The target is an HTH cro/C1-type domain-containing protein from Lactobacillus helveticus.

Target sequence: MNIGKKLKYLRLSLGLNRKQFAHGVVNETYLAYVENEEGKIRAKDLIAILNQNHLSIIAFLADFGNIQSDSFFMRIKQMMLFLIKMYKNCSN

Starting minibinder sequence: DDMEKKILAVLGVIATFYIIVKNAKEEYVRDLIELGGEFLELAMEKNKMSEEQQKGFKKFFKTMMKLALKKKGLDADDYEDIFDNI

Predicted starting complex, target first:
């Protein structure tokens, strides 16, 4: 199962057809190809669709890791502290 | 300072996708790394990273994705085709 299938299930869970979900911000045929695993979703289009439907991109992505949203933000903060240290050390 | 905030924003994308890829089912990993590369590009463009900074962030992203693959018991060599495109 790829990202497009998860996007399809999200749309169906909202009771929306593709025209409603696309909000005219992405091509409806393109969305159908993505949902049927015939094409890959681009980051720009994913952001646009989710924003128009008032959905969190972070919550959508966190679902792939089976991570609760509050735990996900804590893990990001911890990783950011580690990455900042690595980035500063490599700059020297 | 404004440059530090911009660097943190780009590192935030790398951190986010490291955690996601490390914990995702194997069947999503290729798509998530590719998507992560696109999010990285958008973040670097939005934050006006220089060409040299972009080269560094791409190398760092790939290193972190390879680390995530290793943590999952996956062979990073099986994913070199998508890393070559980032």
């Amino acid at each position: 199962m790829n990202i497009g299938k998860k996007l399809k299930y999200l749309r169906l869970s909202l009771g929306l057809n593709r025209k409603q979900f696309a909000h005219g911000v992405v091509n409806e045929t393109y969305l159908a190809y993505v949902e049927n695993e015939e094409g890959k979703i681009r980051a720009k289009d994913l952001i646009a669709i989710l924003n128009q439907n008032h959905l969190s991109i972070i919550a959508f992505l966190a679902d792939f890791g089976n991570i609760q949203s509050d735990s996900f933000f804590m893990r990001i903060k911890q990783m950011m502290l580690f990455l900042i240290k690595m980035y500063k050390n490599c700059s020297n | 300072d404004d440059m530090e905030k911009k660097i943190l924003a780009v590192l935030g994308v790398i951190a986010t996708f490291y955690i996601i890829v490390k914990n995702a089912k194997e069947e999503y990993v290729r798509d998530l790394i590719e998507l992560g590369g696109e999010f990285l590009e958008l973040a670097m463009e939005k934050n006006k990273m220089s060409e040299e900074q972009q080269k560094g962030f791409k190398k760092f992203f790939k290193t972190m994705m390879k680390l995530a693959l290793k943590k999952k018991g996956l062979d990073a060599d099986d994913y070199e085709d998508i890393f070559d495109n980032i």

All structures here are computed, and every effect on binding is an estimate drawn from them, with no experimental test.

The first design changes the binder's isoleucine 20 to valine and asparagine 23 to glutamate, both in helix 1, and comes out ahead of the starting sequence in the prediction. Val20 keeps the hydrophobic contact that Ile20 makes with the target's Leu61 and Phe72. Asn23 lies against the target's Gly65 and Ile67, whereas Glu23 keeps Ile67 and reaches Arg75 to form a salt bridge. The binder's Leu11 also picks up the target's Leu83. The charge pairing is a plausible benefit, but neither edit can be credited alone. This design becomes the incumbent.

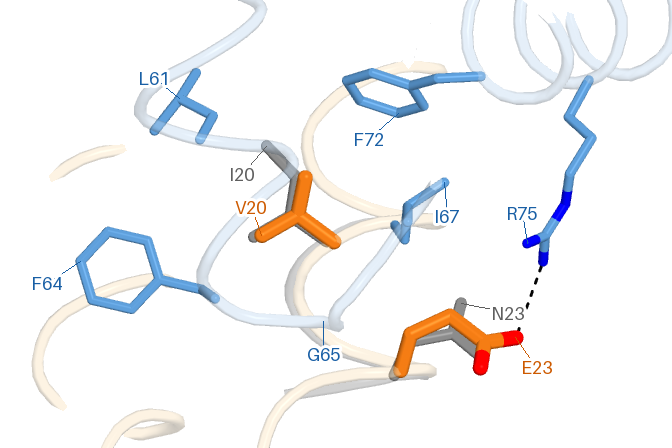
Asparagine 23 to glutamate and isoleucine 20 to valine near the target's Leu61, Ile67, Phe72 and Arg75, with old side chains gray, new ones orange and target residues blue. Only one of the repeated predictions is pictured each time, with dashes for its possible hydrogen bonds; the discussion ignores those that don't recur across predictions.

Changing isoleucine 19 to alanine in helix 1, together with leucine 32 to methionine in helix 2, is strongly disfavored by the calculation. In the incumbent, Ile19 rests against the target's Phe72, Arg75 and Ile76, and Leu32 against its Phe64. The variant has no reliable modeled placement, so its contacts cannot be read. Alanine probably leaves a hydrophobic gap, though the more flexible methionine may share the blame. Neither edit is kept.

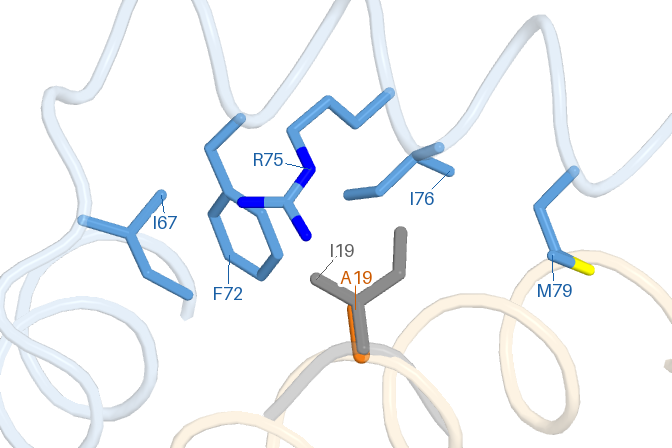
Isoleucine 19 to alanine, overlaid on the incumbent's pose, beside the target's Phe72, Arg75 and Ile76.

Glutamate 38 to tyrosine, in helix 2, is predicted to be very harmful. The binder's Glu38 forms a salt bridge with the target's Arg42 and a hydrogen bond to the backbone of Ala43. With tyrosine, the model cannot settle on a bound arrangement. A bulky, neutral ring is likely a poor substitute for a carboxylate that suits both a positive side chain and a backbone amide. Glu38 stays.

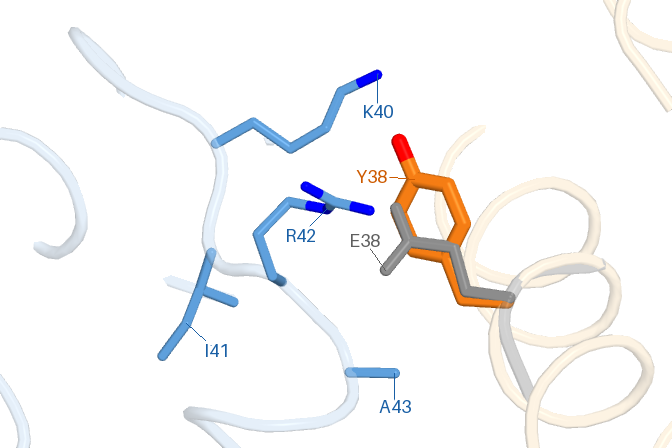
Glutamate 38 to tyrosine, superimposed on the incumbent's pose, near the target's Arg42 and Ala43.

Leucine 11 to valine, in helix 1, is predicted to be harmless. Leu11 touches the target's Leu83, Ile84 and Tyr87, and the shorter valine holds Leu83 and Ile84 while falling short of Tyr87. A smaller hydrophobic side chain appears sufficient here, but it brings no gain, and the incumbent stands.

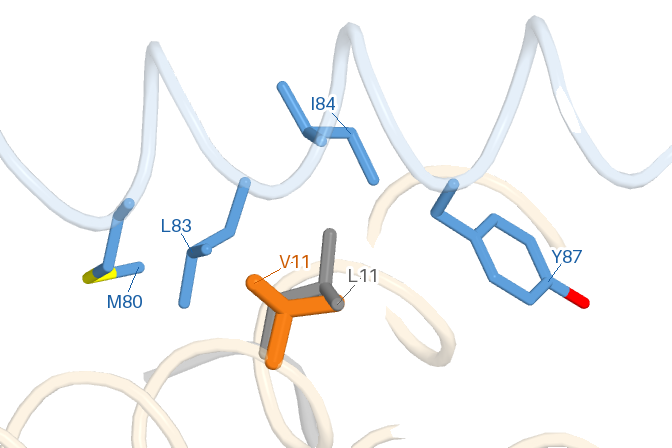
Leucine 11 to valine among the target's Met80, Leu83, Ile84 and Tyr87.

With phenylalanine 39 to isoleucine, in helix 2, the design comes out level in the prediction. Isoleucine keeps the ring's contacts with the target's Ile47 and Ile57 but gives up Ala43, and the binder's Thr16 loses the target's Phe72. This nonpolar patch seems not to require an aromatic partner. The incumbent retains Phe39.

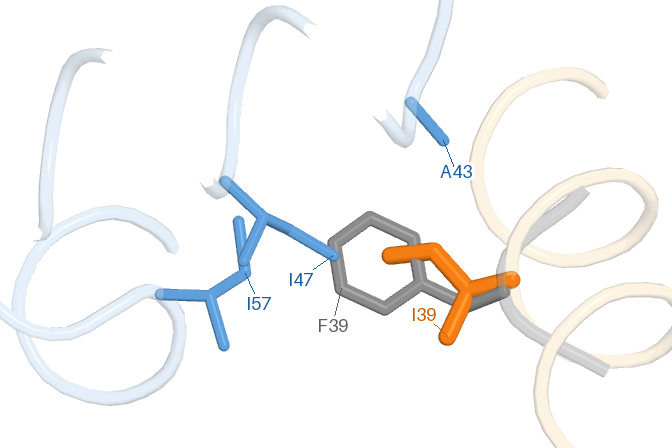
Phenylalanine 39 to isoleucine beside the target's Ala43, Ile47 and Ile57.

Valine 20 to phenylalanine falls far behind in the prediction. The ring keeps the target's Leu61 and Phe72 and adds Ile58 and Ala62. Elsewhere, however, the binder's Thr16, Ala24 and Tyr28 lose the target's Phe72, Phe64 and Lys6, respectively. The larger side chain may prop helix 1 away from the surface, costing more in surrounding fit than it gains locally. Val20 remains.

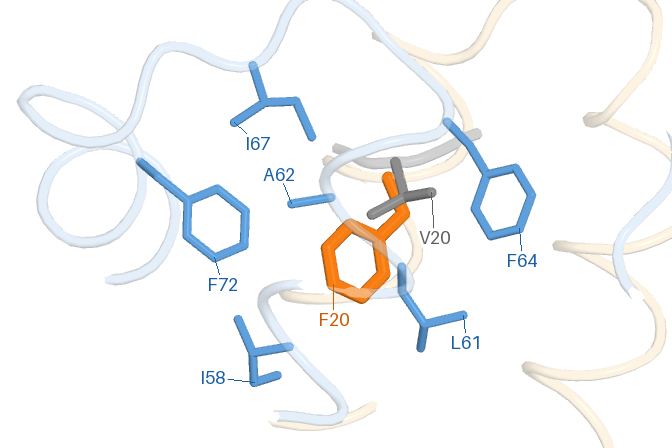
Valine 20 to phenylalanine among the target's Ile58, Leu61, Ala62 and Phe72.

The calculation heavily disfavors alanine 15 to serine, in helix 1, combined with phenylalanine 39 to glutamine. The incumbent's Ala15 sits against the target's Met79, and Phe39 covers Ala43, Ile47 and Ile57. No trustworthy complex emerges for the variant. Both edits put polar groups against nonpolar surface, where they would probably shed water without finding new hydrogen bonds. Their shares cannot be separated, and both are dropped.

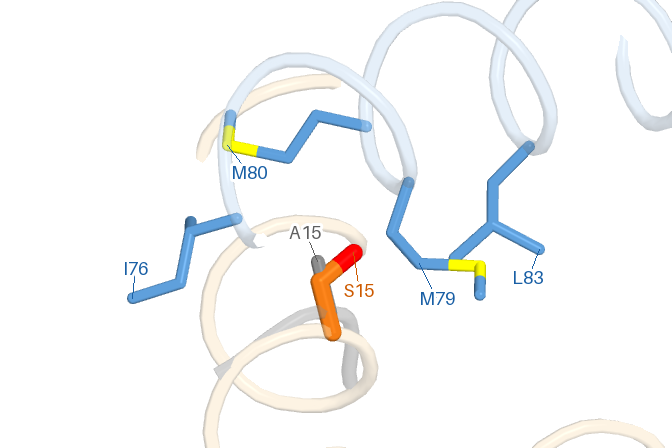
Alanine 15 to serine near the target's Ile76, Met79, Met80 and Leu83.

Glutamate 23 to tyrosine is neither favored nor disfavored by the calculation. Tyrosine still meets the target's Ile67 and Arg75, with a hydrogen bond to the arginine replacing the salt bridge. The binder's Ile19 gains the target's Met79, and its Lys22 no longer sits near the like-charged Arg75, but its Leu11 and Thr16 lose the target's Leu83 and Phe72. These shifts may cancel, and a negative charge at position 23 appears dispensable. The incumbent keeps glutamate.

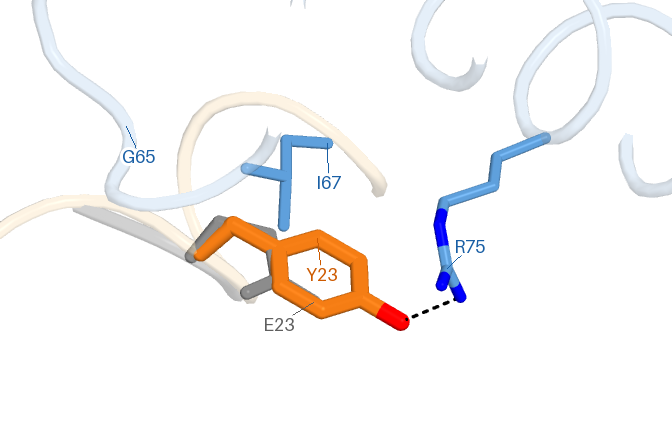
Glutamate 23 to tyrosine next to the target's Gly65, Ile67 and Arg75.

Phenylalanine 60 to methionine, in helix 3, is favored by the calculation. Phe60 contacts the target's Leu83 and Met86, and methionine holds both while extending to Tyr87. One turn along, the binder's Met64 gains the target's Met79 and Phe82. A flexible, unbranched side chain may let helix 3 settle more closely than a rigid ring does. This design is the new incumbent.

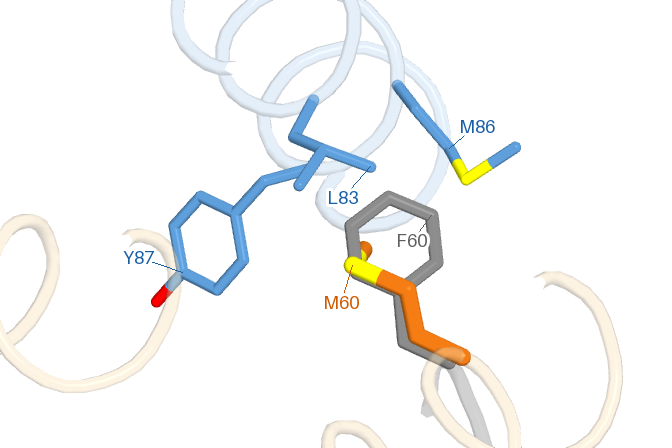
Phenylalanine 60 to methionine against the target's Leu83, Met86 and Tyr87.

Leucine 35 to alanine, in helix 2, is predicted to be harmful. Leu35 fills the space among the target's Ile3, Ala43 and Leu46, while alanine only grazes Ile3. The binder's Glu38 also loses its salt bridge to the target's Arg42, and Tyr28 loses the target's Lys6. The leucine thus appears both to bury hydrophobic surface and to hold its helix in position for other contacts, and it is retained.

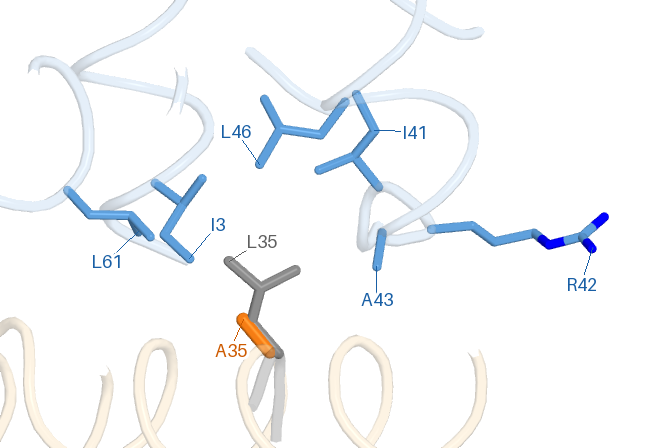
Leucine 35 to alanine near the target's Ile3, Arg42, Ala43 and Leu46.

Valine 20 to leucine comes out behind in the prediction. Leucine meets the same target residues, Leu61 and Phe72, but the binder's Phe17 loses the target's Leu61 and Ala24 loses its Phe64. Together with the larger penalty for phenylalanine, this suggests a tight site that suits a compact, beta-branched side chain. The incumbent is unchanged.

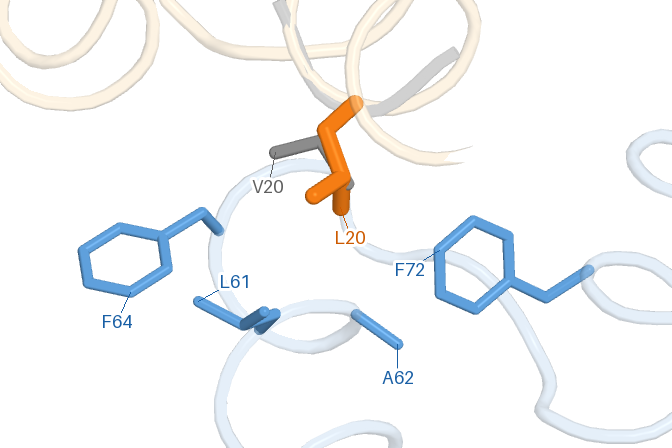
Valine 20 to leucine beside the target's Leu61, Phe64 and Phe72.

Glycine 56 to isoleucine, in helix 3, is predicted to be helpful. Glycine makes no consistent contact, whereas isoleucine lies against the target's Tyr87, Cys90 and Ser91. Around it, the binder's Leu11 gains the target's Tyr87, Gln53 forms a hydrogen bond to that tyrosine, and Thr63 reaches the target's Met86. The new side chain probably helps by covering unused surface, and replacing glycine may also steady the helix. This design takes over as the incumbent.

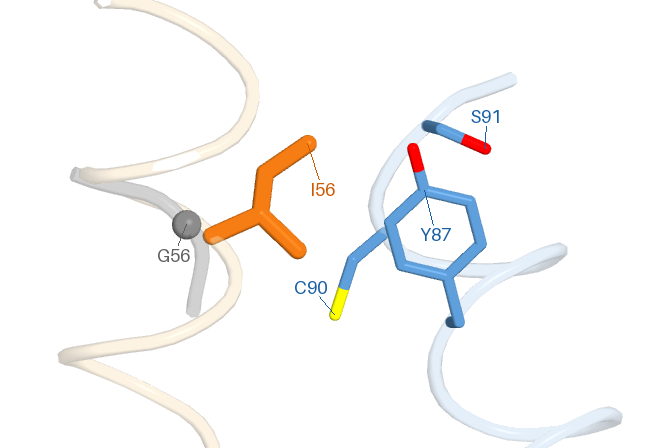
Glycine 56 to isoleucine alongside the target's Tyr87, Cys90 and Ser91.

Leucine 8 to aspartate, in helix 1, paired with isoleucine 56 to valine, lands far behind in the prediction. Leu8 normally covers the target's Met80 and Ile84, and Ile56 its Tyr87, Cys90 and Ser91, but the variant's position on the target is too uncertain to interpret. A charge against hydrophobic surface is the likelier cause, since earlier designs dock with only glycine at position 56, although neither edit is tested alone. Both are discarded.

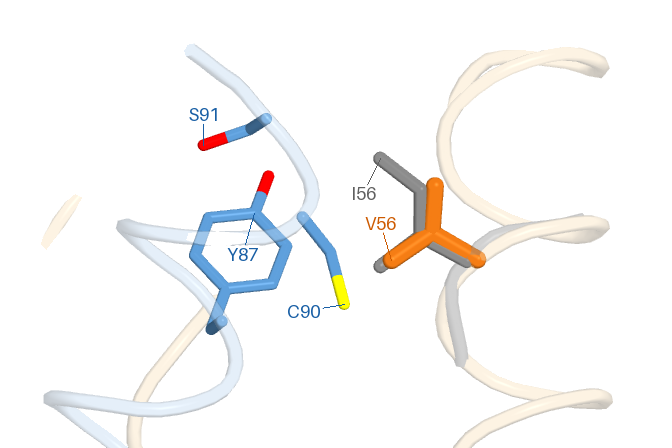
Isoleucine 56 to valine, placed on the incumbent's pose, near the target's Tyr87, Cys90 and Ser91.

Lysine 25 to glycine, in the loop after helix 1, is predicted to be neutral. Either residue only brushes the target's Phe64, so the lysine side chain seems to contribute little to the interface. The incumbent stands.

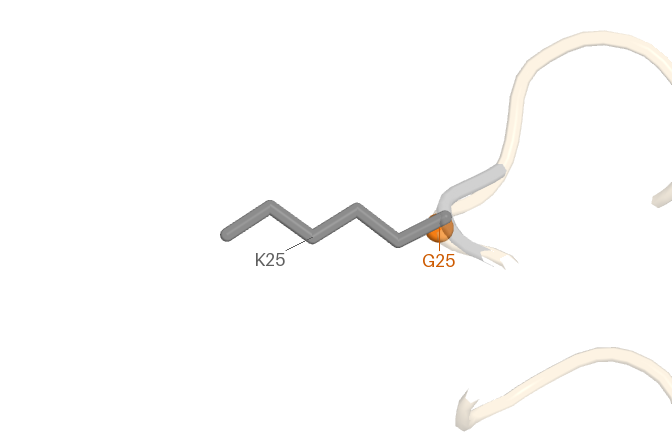
Lysine 25 to glycine, with no target residue near enough to be drawn.

The calculation is indifferent to leucine 8 to phenylalanine. The ring lies against the target's Met80 and Ile84 just as leucine does. This position apparently has room for a larger hydrophobic side chain but offers no reward for it, so Leu8 stays.

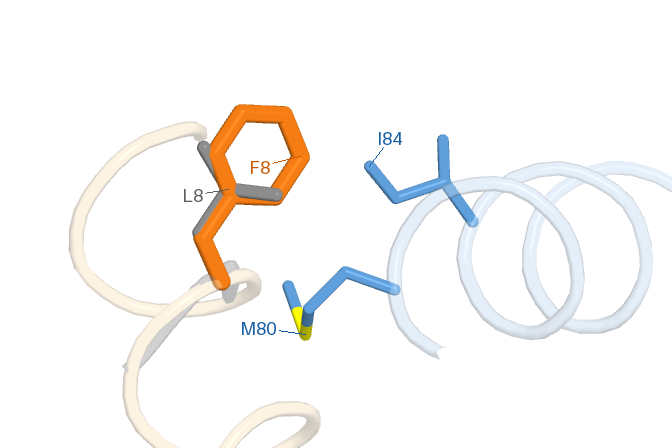
Leucine 8 to phenylalanine against the target's Met80 and Ile84.

Glutamate 23 to asparagine with methionine 60 to phenylalanine, which restores two starting residues, is strongly disfavored by the calculation. Asn23 keeps the target's Gly65 and Ile67 but loses Arg75 and the salt bridge. Phe60 keeps the target's Met86 and Tyr87 while trading Leu83 for Cys90. The binder's Leu11 and Ala15 both lose the target's Met80, and Leu11 also loses Tyr87. The result agrees with the earlier preference for Met60, but does not show how much is due to position 23. The incumbent keeps Glu23 and Met60.

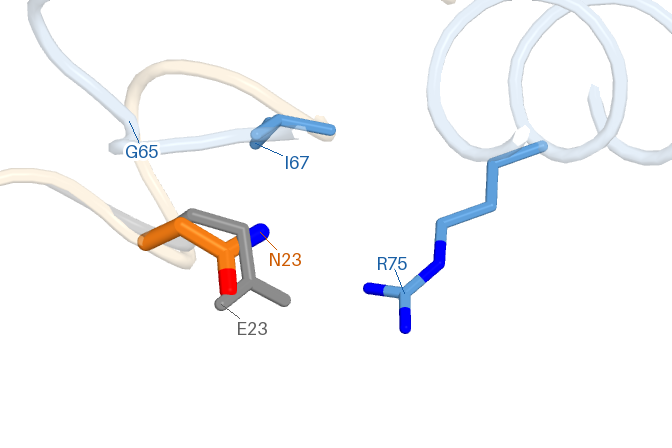
Glutamate 23 to asparagine near the target's Gly65, Ile67 and Arg75.

Isoleucine 14 to leucine, in helix 1, leaves the prediction essentially unchanged. Ile14 rests on the target's Leu83, which leucine scarcely reaches. That contact may be minor, perhaps because the binder's Leu11, Met60 and Met64 also cover it. The edit is not adopted.

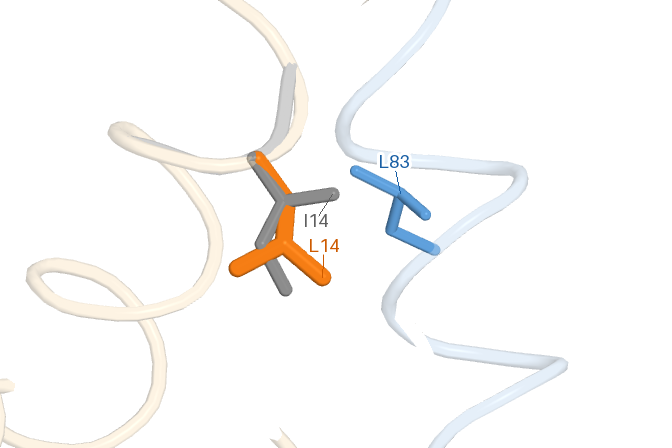
Isoleucine 14 to leucine next to the target's Leu83.

Glutamate 27 to methionine in helix 2, with phenylalanine 57 to leucine in helix 3, comes out even with the incumbent in the prediction. Met27 makes fuller contact with the target's Met1 than glutamate does, and Leu57 keeps the ring's contact with the target's Tyr87. The binder's Ala15 trades the target's Met80 for Ile76, while Leu11 loses Met80 and Tyr87. Small gains and losses may offset each other, and neither edit is kept.

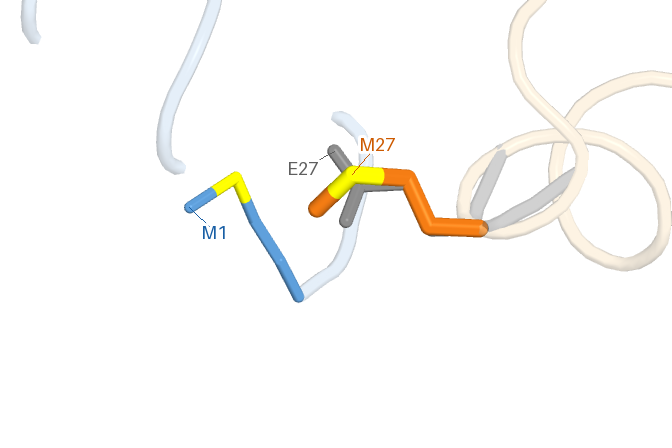
Glutamate 27 to methionine beside the target's Met1.

The best design overall carries isoleucine 20 to valine, asparagine 23 to glutamate, glycine 56 to isoleucine and phenylalanine 60 to methionine. It comes out far ahead of the starting sequence in the prediction, with a confidently modeled interface.

Final sequence: DDMEKKILAVLGVIATFYIVVKEAKEEYVRDLIELGGEFLELAMEKNKMSEEQQKIFKKMFKTMMKLALKKKGLDADDYEDIFDNI

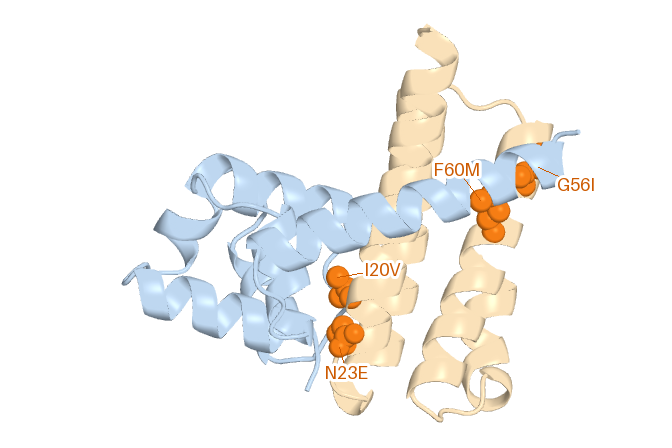
The final complex, with the target pale blue, the binder pale orange and the side chains that differ from the start shown as orange spheres.

For this target, the predictions favor a broad hydrophobic face fitted closely to its helices. On the binder's helix 1, Leu8, Leu11, Ala15 and Ile19 cover the target's surface from Phe72 to Tyr87, and compact Val20 suits its Leu61 and Phe72. Helix 2 is best served by the bulk of Leu35 against the target's Ile3, Ala43 and Leu46, and by phenylalanine or isoleucine at position 39. On helix 3, flexible Met60 and hydrophobic Ile56 are each favored, extending coverage from the target's Leu83 to Ser91. Among the polar contacts, the calculation favors keeping the binder's Glu38 at the target's Arg42 and Ala43 backbone, while position 23 can engage the target's Arg75 through either glutamate or tyrosine.

The predictions argue against leucine or phenylalanine at the binder's position 20, alanine at 35 and tyrosine at 38. With less certainty, because the edits come in pairs, they also discourage trimming Ile19 or placing polar or charged side chains at 8, 15 and 39. The hydrophobic swaps tried at 8, 11 and 14, and glycine at 25, are tolerated without predicted benefit. Added bulk is favored where it covers empty target surface and leaves the neighboring contacts in place.